Researcher: This site on toxin FitB mixes greasy helical surface with an exposed strand edge and scattered charges. How does a minibinder cover the hydrophobic parts while satisfying the polar ones?

The target sequence is MKYLLDTCVISELISKQPNMKVVNFIDSLDQEDVYLSVITIGEIAKGIEKLPSSKRKRELENWLKENLLIDFEGNIIPLDTEILIRWGELSAKLEEIGISSLLWIL

The starting binder is MSLLEVLQEMLEFAEELYKKAKNTENEDEKEIYTAASATILITILRYAYAYSGDGDPFLEFSVVKLDDQGMEKFAKIVVAALEKLEKKEKQ

Folding the sequences together gives this model.
Amino acid sequence: MKYLLDTCVISELISKQPNMKVVNFIDSLDQEDVYLSVITIGEIAKGIEKLPSSKRKRELENWLKENLLIDFEGNIIPLDTEILIRWGELSAKLEEIGISSLLWIL
Amino acid sequence: MSLLEVLQEMLEFAEELYKKAKNTENEDEKEIYTAASATILITILRYAYAYSGDGDPFLEFSVVKLDDQGMEKFAKIVVAALEKLEKKEKQ
């Protein structure tokens, strides 16, 4: 049974005081059944890049490359080019409305 | 273009992708289209709730079960959120 996690769940799991209901639910799942999309990876990378320079930012950069990507190896669902183009178009429309910064993920 | 109009366009795209997932016999394509549809639905929900100010999306709205029952359940949650946003914008 496959579950897709979004950026918000990932951000919660790595926060300093995560919601234990979220932690316990994710811990109850078999790791082989848990997936991320490449969009989620991109959103996490963007969120880390927007952080000011700090020890925390460097820790998150390392965690992305050495922990998240390794832990989900084989469970990161790619998107095809057409989906990425349409995603880019829709994202630009959201930014044009001026709402894109409303949802800080990290 | 309004936020609701953009989110409704995103919903149409998510429905198109889910239809492609249902119509393919290629398991890799089914996985790609289903995950893309779910990701778009989650994004719609985040914006709808951020604007409406109702609820905490983390637990219920950021983990999607990728079978037909899970996708249908999640799509209903998204539609309800858009209907709520529509009512708020008309006030």
């Amino acid at each position: 049974m496959k579950y897709l996690l979004d950026t918000c769940v990932i951000s919660e799991l790595i926060s300093k005081q995560p919601n234990m209901k979220v932690v316990n639910f994710i811990d109850s799942l078999d790791q082989e059944d848990v997936y991320l999309s490449v969009i989620t990876i991109g959103e996490i990378a963007k969120g880390i890049e927007k952080l000011p320079s700090s020890k925390r930012k460097r820790e998150l950069e390392n965690w992305l490359k050495e922990n998240l990507l390794i832990d989900f190896e084989g469970n990161i669902i790619p998107l095809d080019t057409e989906i990425l183009i349409r995603w880019g178009e829709l994202s630009a429309k959201l930014e044009e409305i001026g709402i894109s910064s409303l949802l800080w993920i990290l | 273009m309004s936020l609701l109009e953009v989110l409704q366009e995103m919903l149409e795209f998510a429905e198109e992708l889910y239809k492609k997932a249902k119509n393919t016999e290629n398991e890799d394509e089914k996985e790609i289209y289903t995950a893309a549809s779910a990701t778009i639905l989650i994004t719609i929900l985040r914006y709808a709730y951020a604007y409406s100010g109702d609820g905490d999306p983390f637990l219920e709205f950021s983990v999607v079960k990728l079978d037909d029952q899970g996708m249908e359940k999640f799509a209903k949650i998204v539609v309800a959120a858009l209907e709520k946003l529509e009512k708020k914008e008309k006030q």

Modeller: It lays two helices against the target and pairs a short strand with that edge. Every structure and outcome here is computed, and none is measured. The best design so far serves as the baseline for each variant.

Researcher: Take L17V, Y47L and V63I together. In the binder, L17 on the first helix touches target I83, Y47 on the second touches target L94 and I99, and V63 on the strand meets target Y3, L5 and F25. Harmful or helpful?

Modeller: Neither, apparently: predicted binding holds, and the baseline stays. Binder V17 keeps its contact, L47 loses target I99, and I63 also reaches target V9 and I26. Gains and losses may cancel.

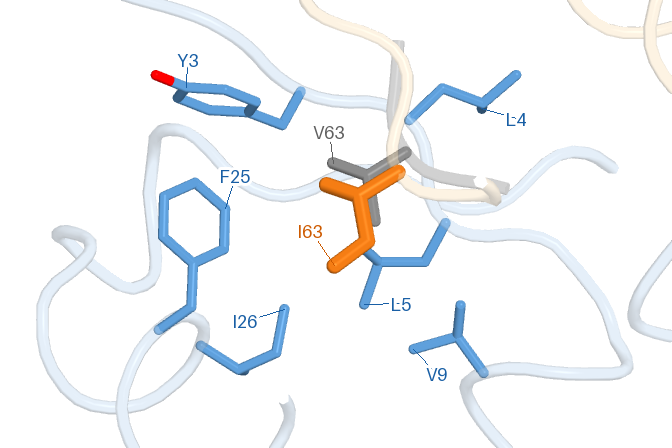
V63I near target Y3, L5, V9, F25 and I26, with the old side chain gray, the new one orange and target residues blue. Dashes in these pictures mark polar contacts in a single prediction; the description keeps to bonds found in a majority of the models.

Researcher: Binder E31, on the second helix, forms a salt bridge with target K2 and touches target I77. What does E31D do to affinity?

Modeller: Nothing meaningful in the prediction, so it is not kept. The shorter aspartate loses target I77 but retains the salt bridge, suggesting that the extra reach matters little.

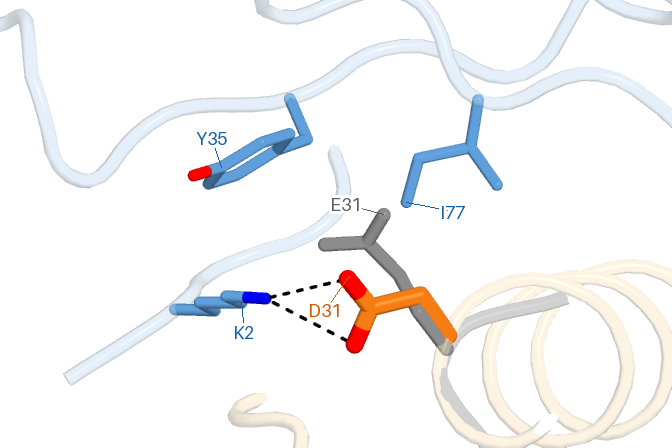
E31D with target K2, Y35 and I77.

Researcher: Binder loop residue S62 makes a backbone hydrogen bond with target D6 and touches target V9. Predict the consequence of S62L.

Modeller: Probably no change in engagement, and the baseline stands. Leucine only grazes target L5, D6 and V9, while binder Y47 gains contacts with target S100 and S101. The added bulk seems to find little to hold.

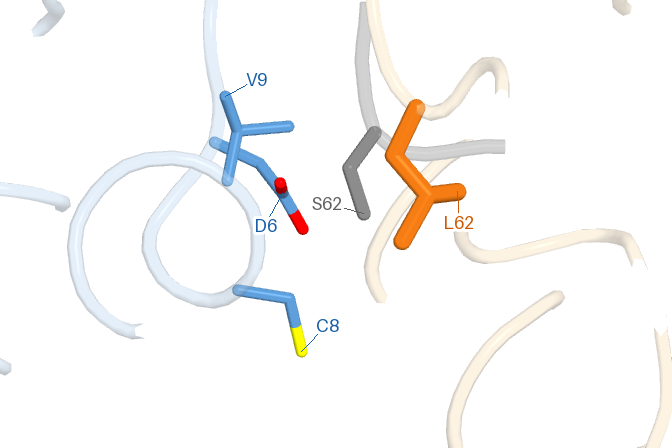
S62L with target D6, C8 and V9.

Researcher: Do M1D, V6E and L59K push affinity up or down? The binder's terminal M1 skims target K93 and I97, its helical V6 sits against target K93, L94 and I97, and its loop L59 touches target K21.

Modeller: Down, by prediction, so they are dropped. Binder E6 keeps only target K93, D1 remains peripheral, and K59 has no stable partner. Putting charge beside a hydrophobic patch is a plausible cost, though no substitution is isolated.

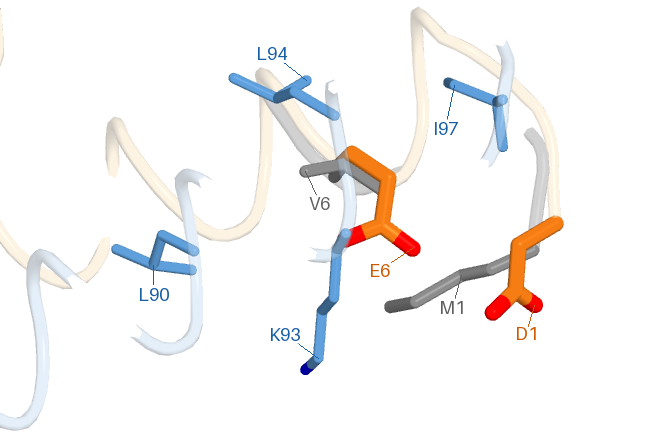
V6E and M1D with target L90, K93, L94 and I97.

Researcher: Binder K65, on the strand, touches target M1 and Y3. Rate K65P as positive, negative or null.

Modeller: Null, most likely, and it is not adopted. Proline keeps target Y3 and loses M1. It often disrupts strands, but here the modelled hydrogen bonds to the target come from the neighbouring residues, which may explain the tolerance.

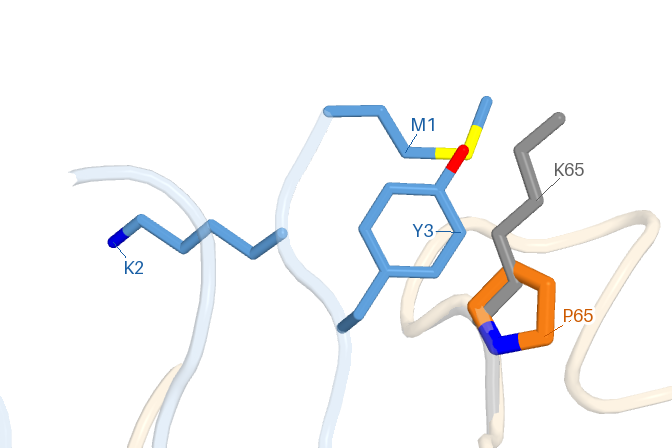
K65P with target M1, K2 and Y3.

Researcher: Binder F13, on the first helix, lies against target I83, R86 and L90. On the second, I32 touches target P78, while R46 forms salt bridges with target D6 and E43 and touches C8. With F13K, I32L and R46E, should we expect improvement?

Modeller: No, expect a steep decline, and the baseline stays. The binder shifts position. Its L32 still touches target P78, but K13 trades target R86 and L90 for a salt bridge with E82, and E46 puts negative charge beside target D6. Repulsion and lost aromatic packing could both contribute.

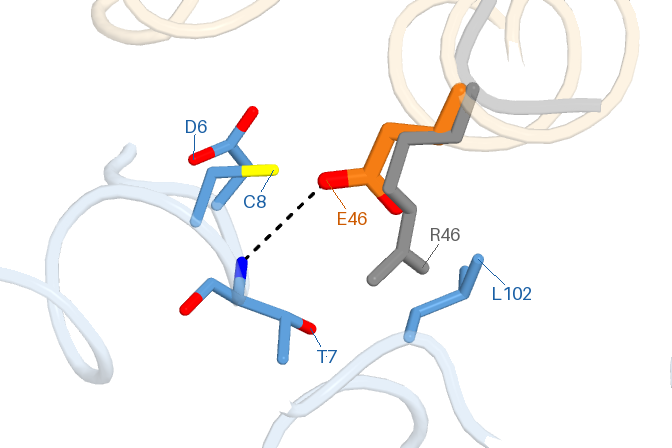
R46E with target D6, T7, C8 and L102, the old binder overlaid on the new pose.

Researcher: Binder I42, on the second helix, touches target D6. Is I42F harmful or helpful?

Modeller: Helpful, the prediction says, and it enters the baseline. Phenylalanine keeps target D6 and reaches L4, while binder I32 picks up target L79. The ring probably covers hydrophobic surface on the target strand that isoleucine cannot reach.

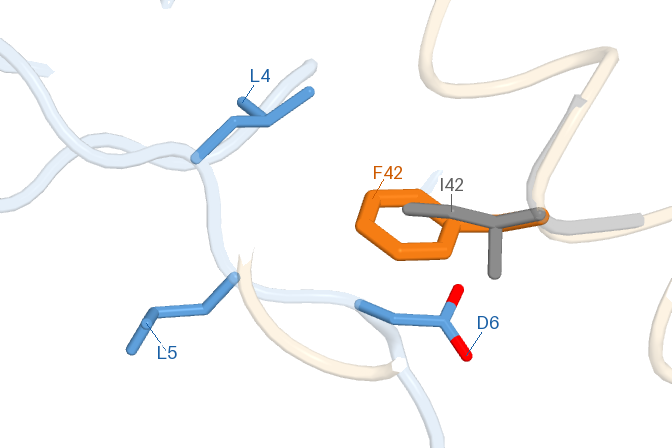
I42F with target L4, L5 and D6.

Researcher: Binder V64 pairs with target L4 through a backbone hydrogen bond. What does V64N do to affinity?

Modeller: It lowers predicted affinity and is discarded. The hydrogen bond survives, so the contacts do not explain the drop. Asparagine's weaker preference for strands is one possibility.

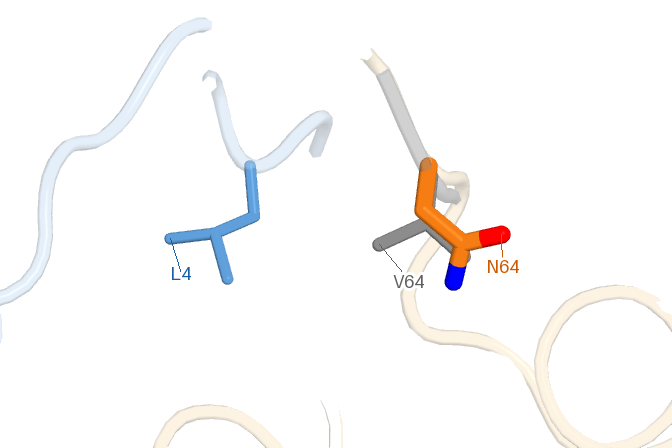
V64N with target L4.

Researcher: Binder E31 still meets target K2 and I77. Predict the consequence of E31D now that F42 is present.

Modeller: Probably no change in engagement, so glutamate stays. Aspartate again keeps the salt bridge with target K2 and gives up I77, a contact that seems dispensable.

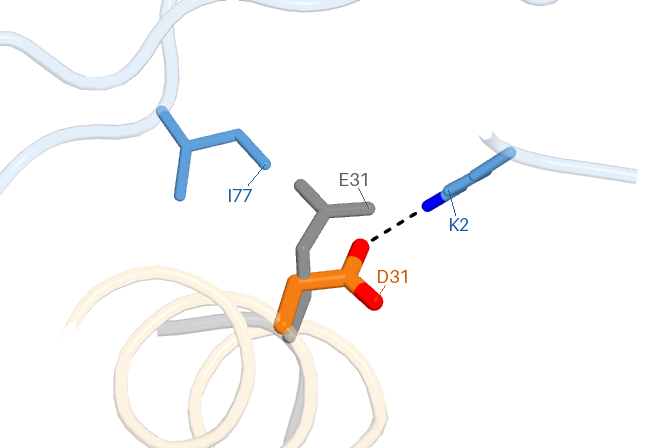
E31D with target K2 and I77.

Researcher: Binder E31 has those same partners, I32 touches target P78 and L79, and V64 bonds to the backbone of target L4. Do E31V, I32L and V64I move affinity up or down?

Modeller: Down in the model, so none is kept. Binder V31 touches target K2 but loses the salt bridge and I77, L32 makes only glancing contacts, and I64 retains its hydrogen bond. Looser packing around the target's loop may be responsible, but the effects cannot be separated.

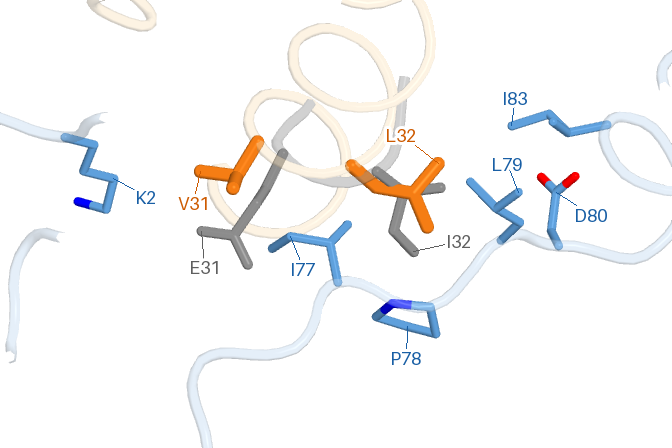
I32L and E31V with target K2, I77, P78, L79, D80 and I83.

Researcher: Rate I32M, S62L and V63I together. Binder I32 rests on target P78 and L79, S62 bonds to the backbone of target D6, and V63 meets target Y3, L5 and F25.

Modeller: Positive for predicted affinity, and all three join the baseline. Binder M32 lies along target L79, D80 and I83. L62 keeps the backbone bond and leans on target D6, and I63 adds target V9 and I26. Binder T39 also gains a hydrogen bond to target S37. Fuller packing is the likely reason, but no single substitution earns the credit: S62L and V63I each appeared earlier without a gain.

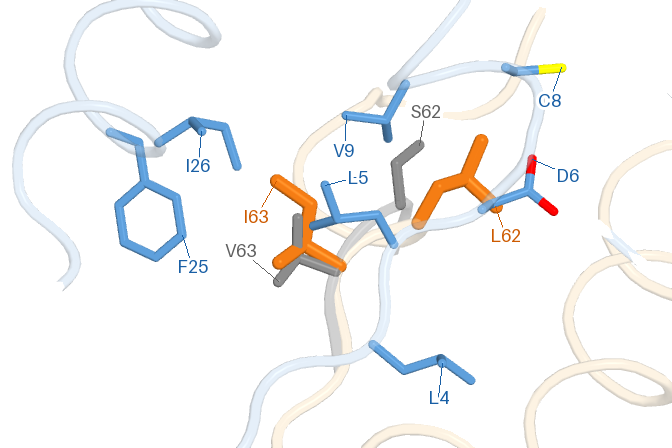
V63I and S62L with target L4, L5, D6, C8, V9, F25 and I26.

Researcher: Binder R46 touches target D6 and C8, with salt bridges to D6 and E43. Should we expect R46Y to improve the binder?

Modeller: No, expect a decline, so arginine stays. Tyrosine keeps only target C8. Binder F42 also loses target L4 and L5, and T39 loses its hydrogen bond. This acidic spot appears to want positive charge, which fits the earlier R46E variant too.

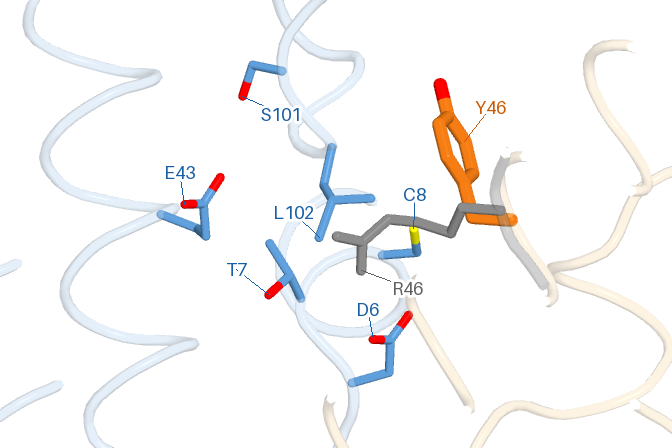
R46Y with target D6, T7, C8, E43, S101 and L102.

Researcher: Binder L59 now touches target C8, E12 and V22. Is L59I harmful or helpful?

Modeller: Neither, according to the prediction, and the baseline is unchanged. Isoleucine keeps target V22 and exchanges the others for V9, so either hydrophobic shape seems to serve.

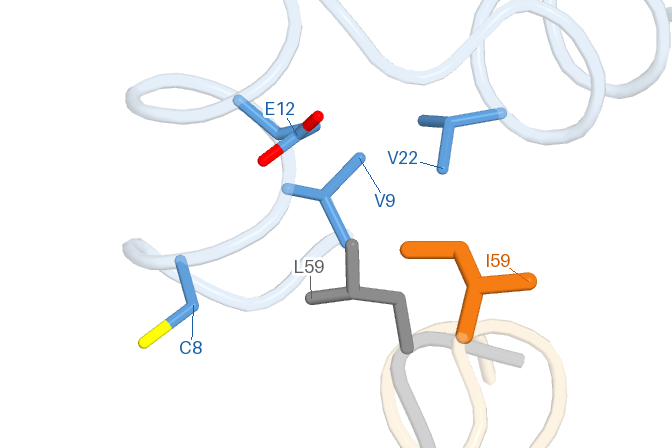
L59I with target C8, V9, E12 and V22.

Researcher: On the binder's helices, M10 touches target L90 and L94, and T43 touches target W87. Just past the strand, L66 meets target K2 and L4 and bonds to the K2 backbone. What do M10L, T43V and L66Y do?

Modeller: They lower predicted affinity and are left out. All keep their partners, and Y66 even adds target I77, so their own contacts do not explain it. Elsewhere, binder T39 loses its hydrogen bond to target S37, and binder E9 its salt bridge with target R86, which may contribute.

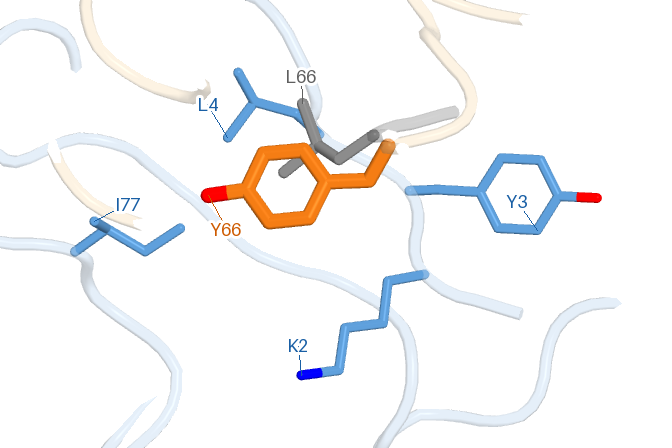
L66Y with target K2, Y3, L4 and I77.

Researcher: Predict the consequence of L3A, F13L and E60D. The binder's helical L3 brushes target L94 and I97, F13 covers target I83, R86 and L90, and loop residue E60 forms a salt bridge with target K21.

Modeller: Probably much weaker engagement, so the baseline holds. Binder A3 stays marginal, L13 loses target I83, and D60 loses its salt bridge. Both large predicted drops involve replacing F13, which suggests its ring matters, although it never changes alone.

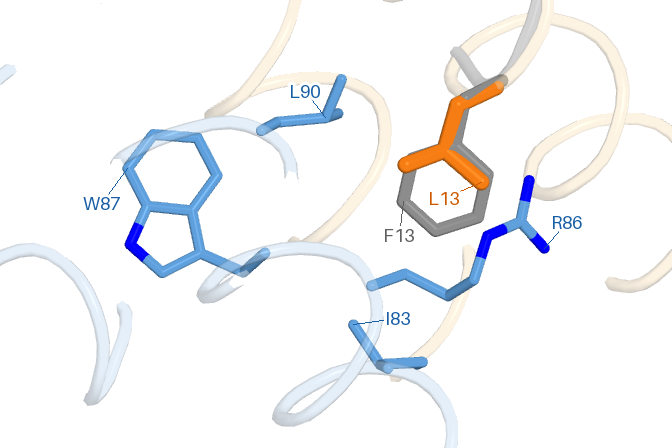
F13L with target I83, R86, W87 and L90.

Researcher: Do S2T, E31L and I40V push affinity up or down? Near the binder's terminus, S2 grazes target I97. E31 meets target K2 and I77, and I40, on the same helix, touches target W87.

Modeller: Neither direction in the prediction, so they are not carried forward. Binder T2 and V40 keep similar contacts. L31 touches both target partners without a salt bridge, suggesting that charge is optional there.

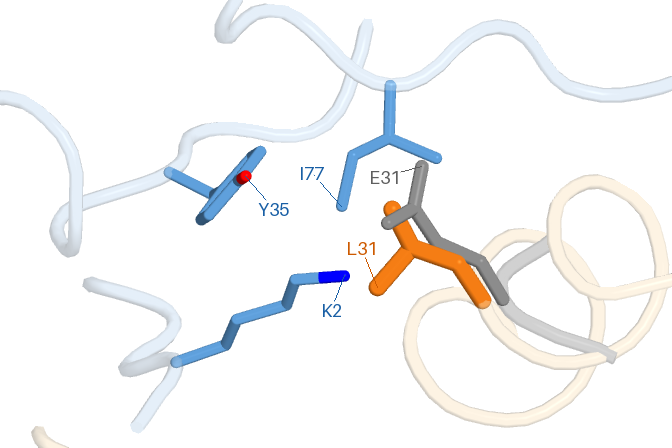
E31L with target K2, Y35 and I77.

Researcher: Which design comes out best overall?

Modeller: The one carrying I32M, I42F, S62L and V63I. It is predicted to bind far better than the start, with a confidently modelled interface.

Its sequence is MSLLEVLQEMLEFAEELYKKAKNTENEDEKEMYTAASATILFTILRYAYAYSGDGDPFLEFLIVKLDDQGMEKFAKIVVAALEKLEKKEKQ

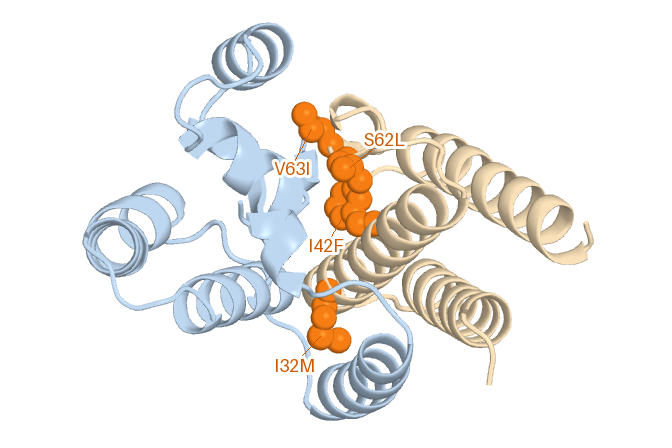
The final complex, with the target pale blue, the binder pale orange and side chains that differ from the start as orange spheres.

Researcher: So what does this target want from a binder?

Modeller: The predictions favor an aromatic ring at binder position 42, over target L4, and arginine at 46, facing target D6 and E43. They also favor backbone pairing through binder positions 62, 64 and 66, with valine at 64. Evidence from combined substitutions supports phenylalanine at 13 and hydrophobic residues at 6 and 59, along with methionine at 32, leucine at 62 and isoleucine at 63 as a set. Binder positions 31 and 65 look more forgiving. The changes to avoid are removing the positive charge at 46, placing asparagine at 64 and, less certainly, losing the ring at 13 or putting charges against the target's hydrophobic patches.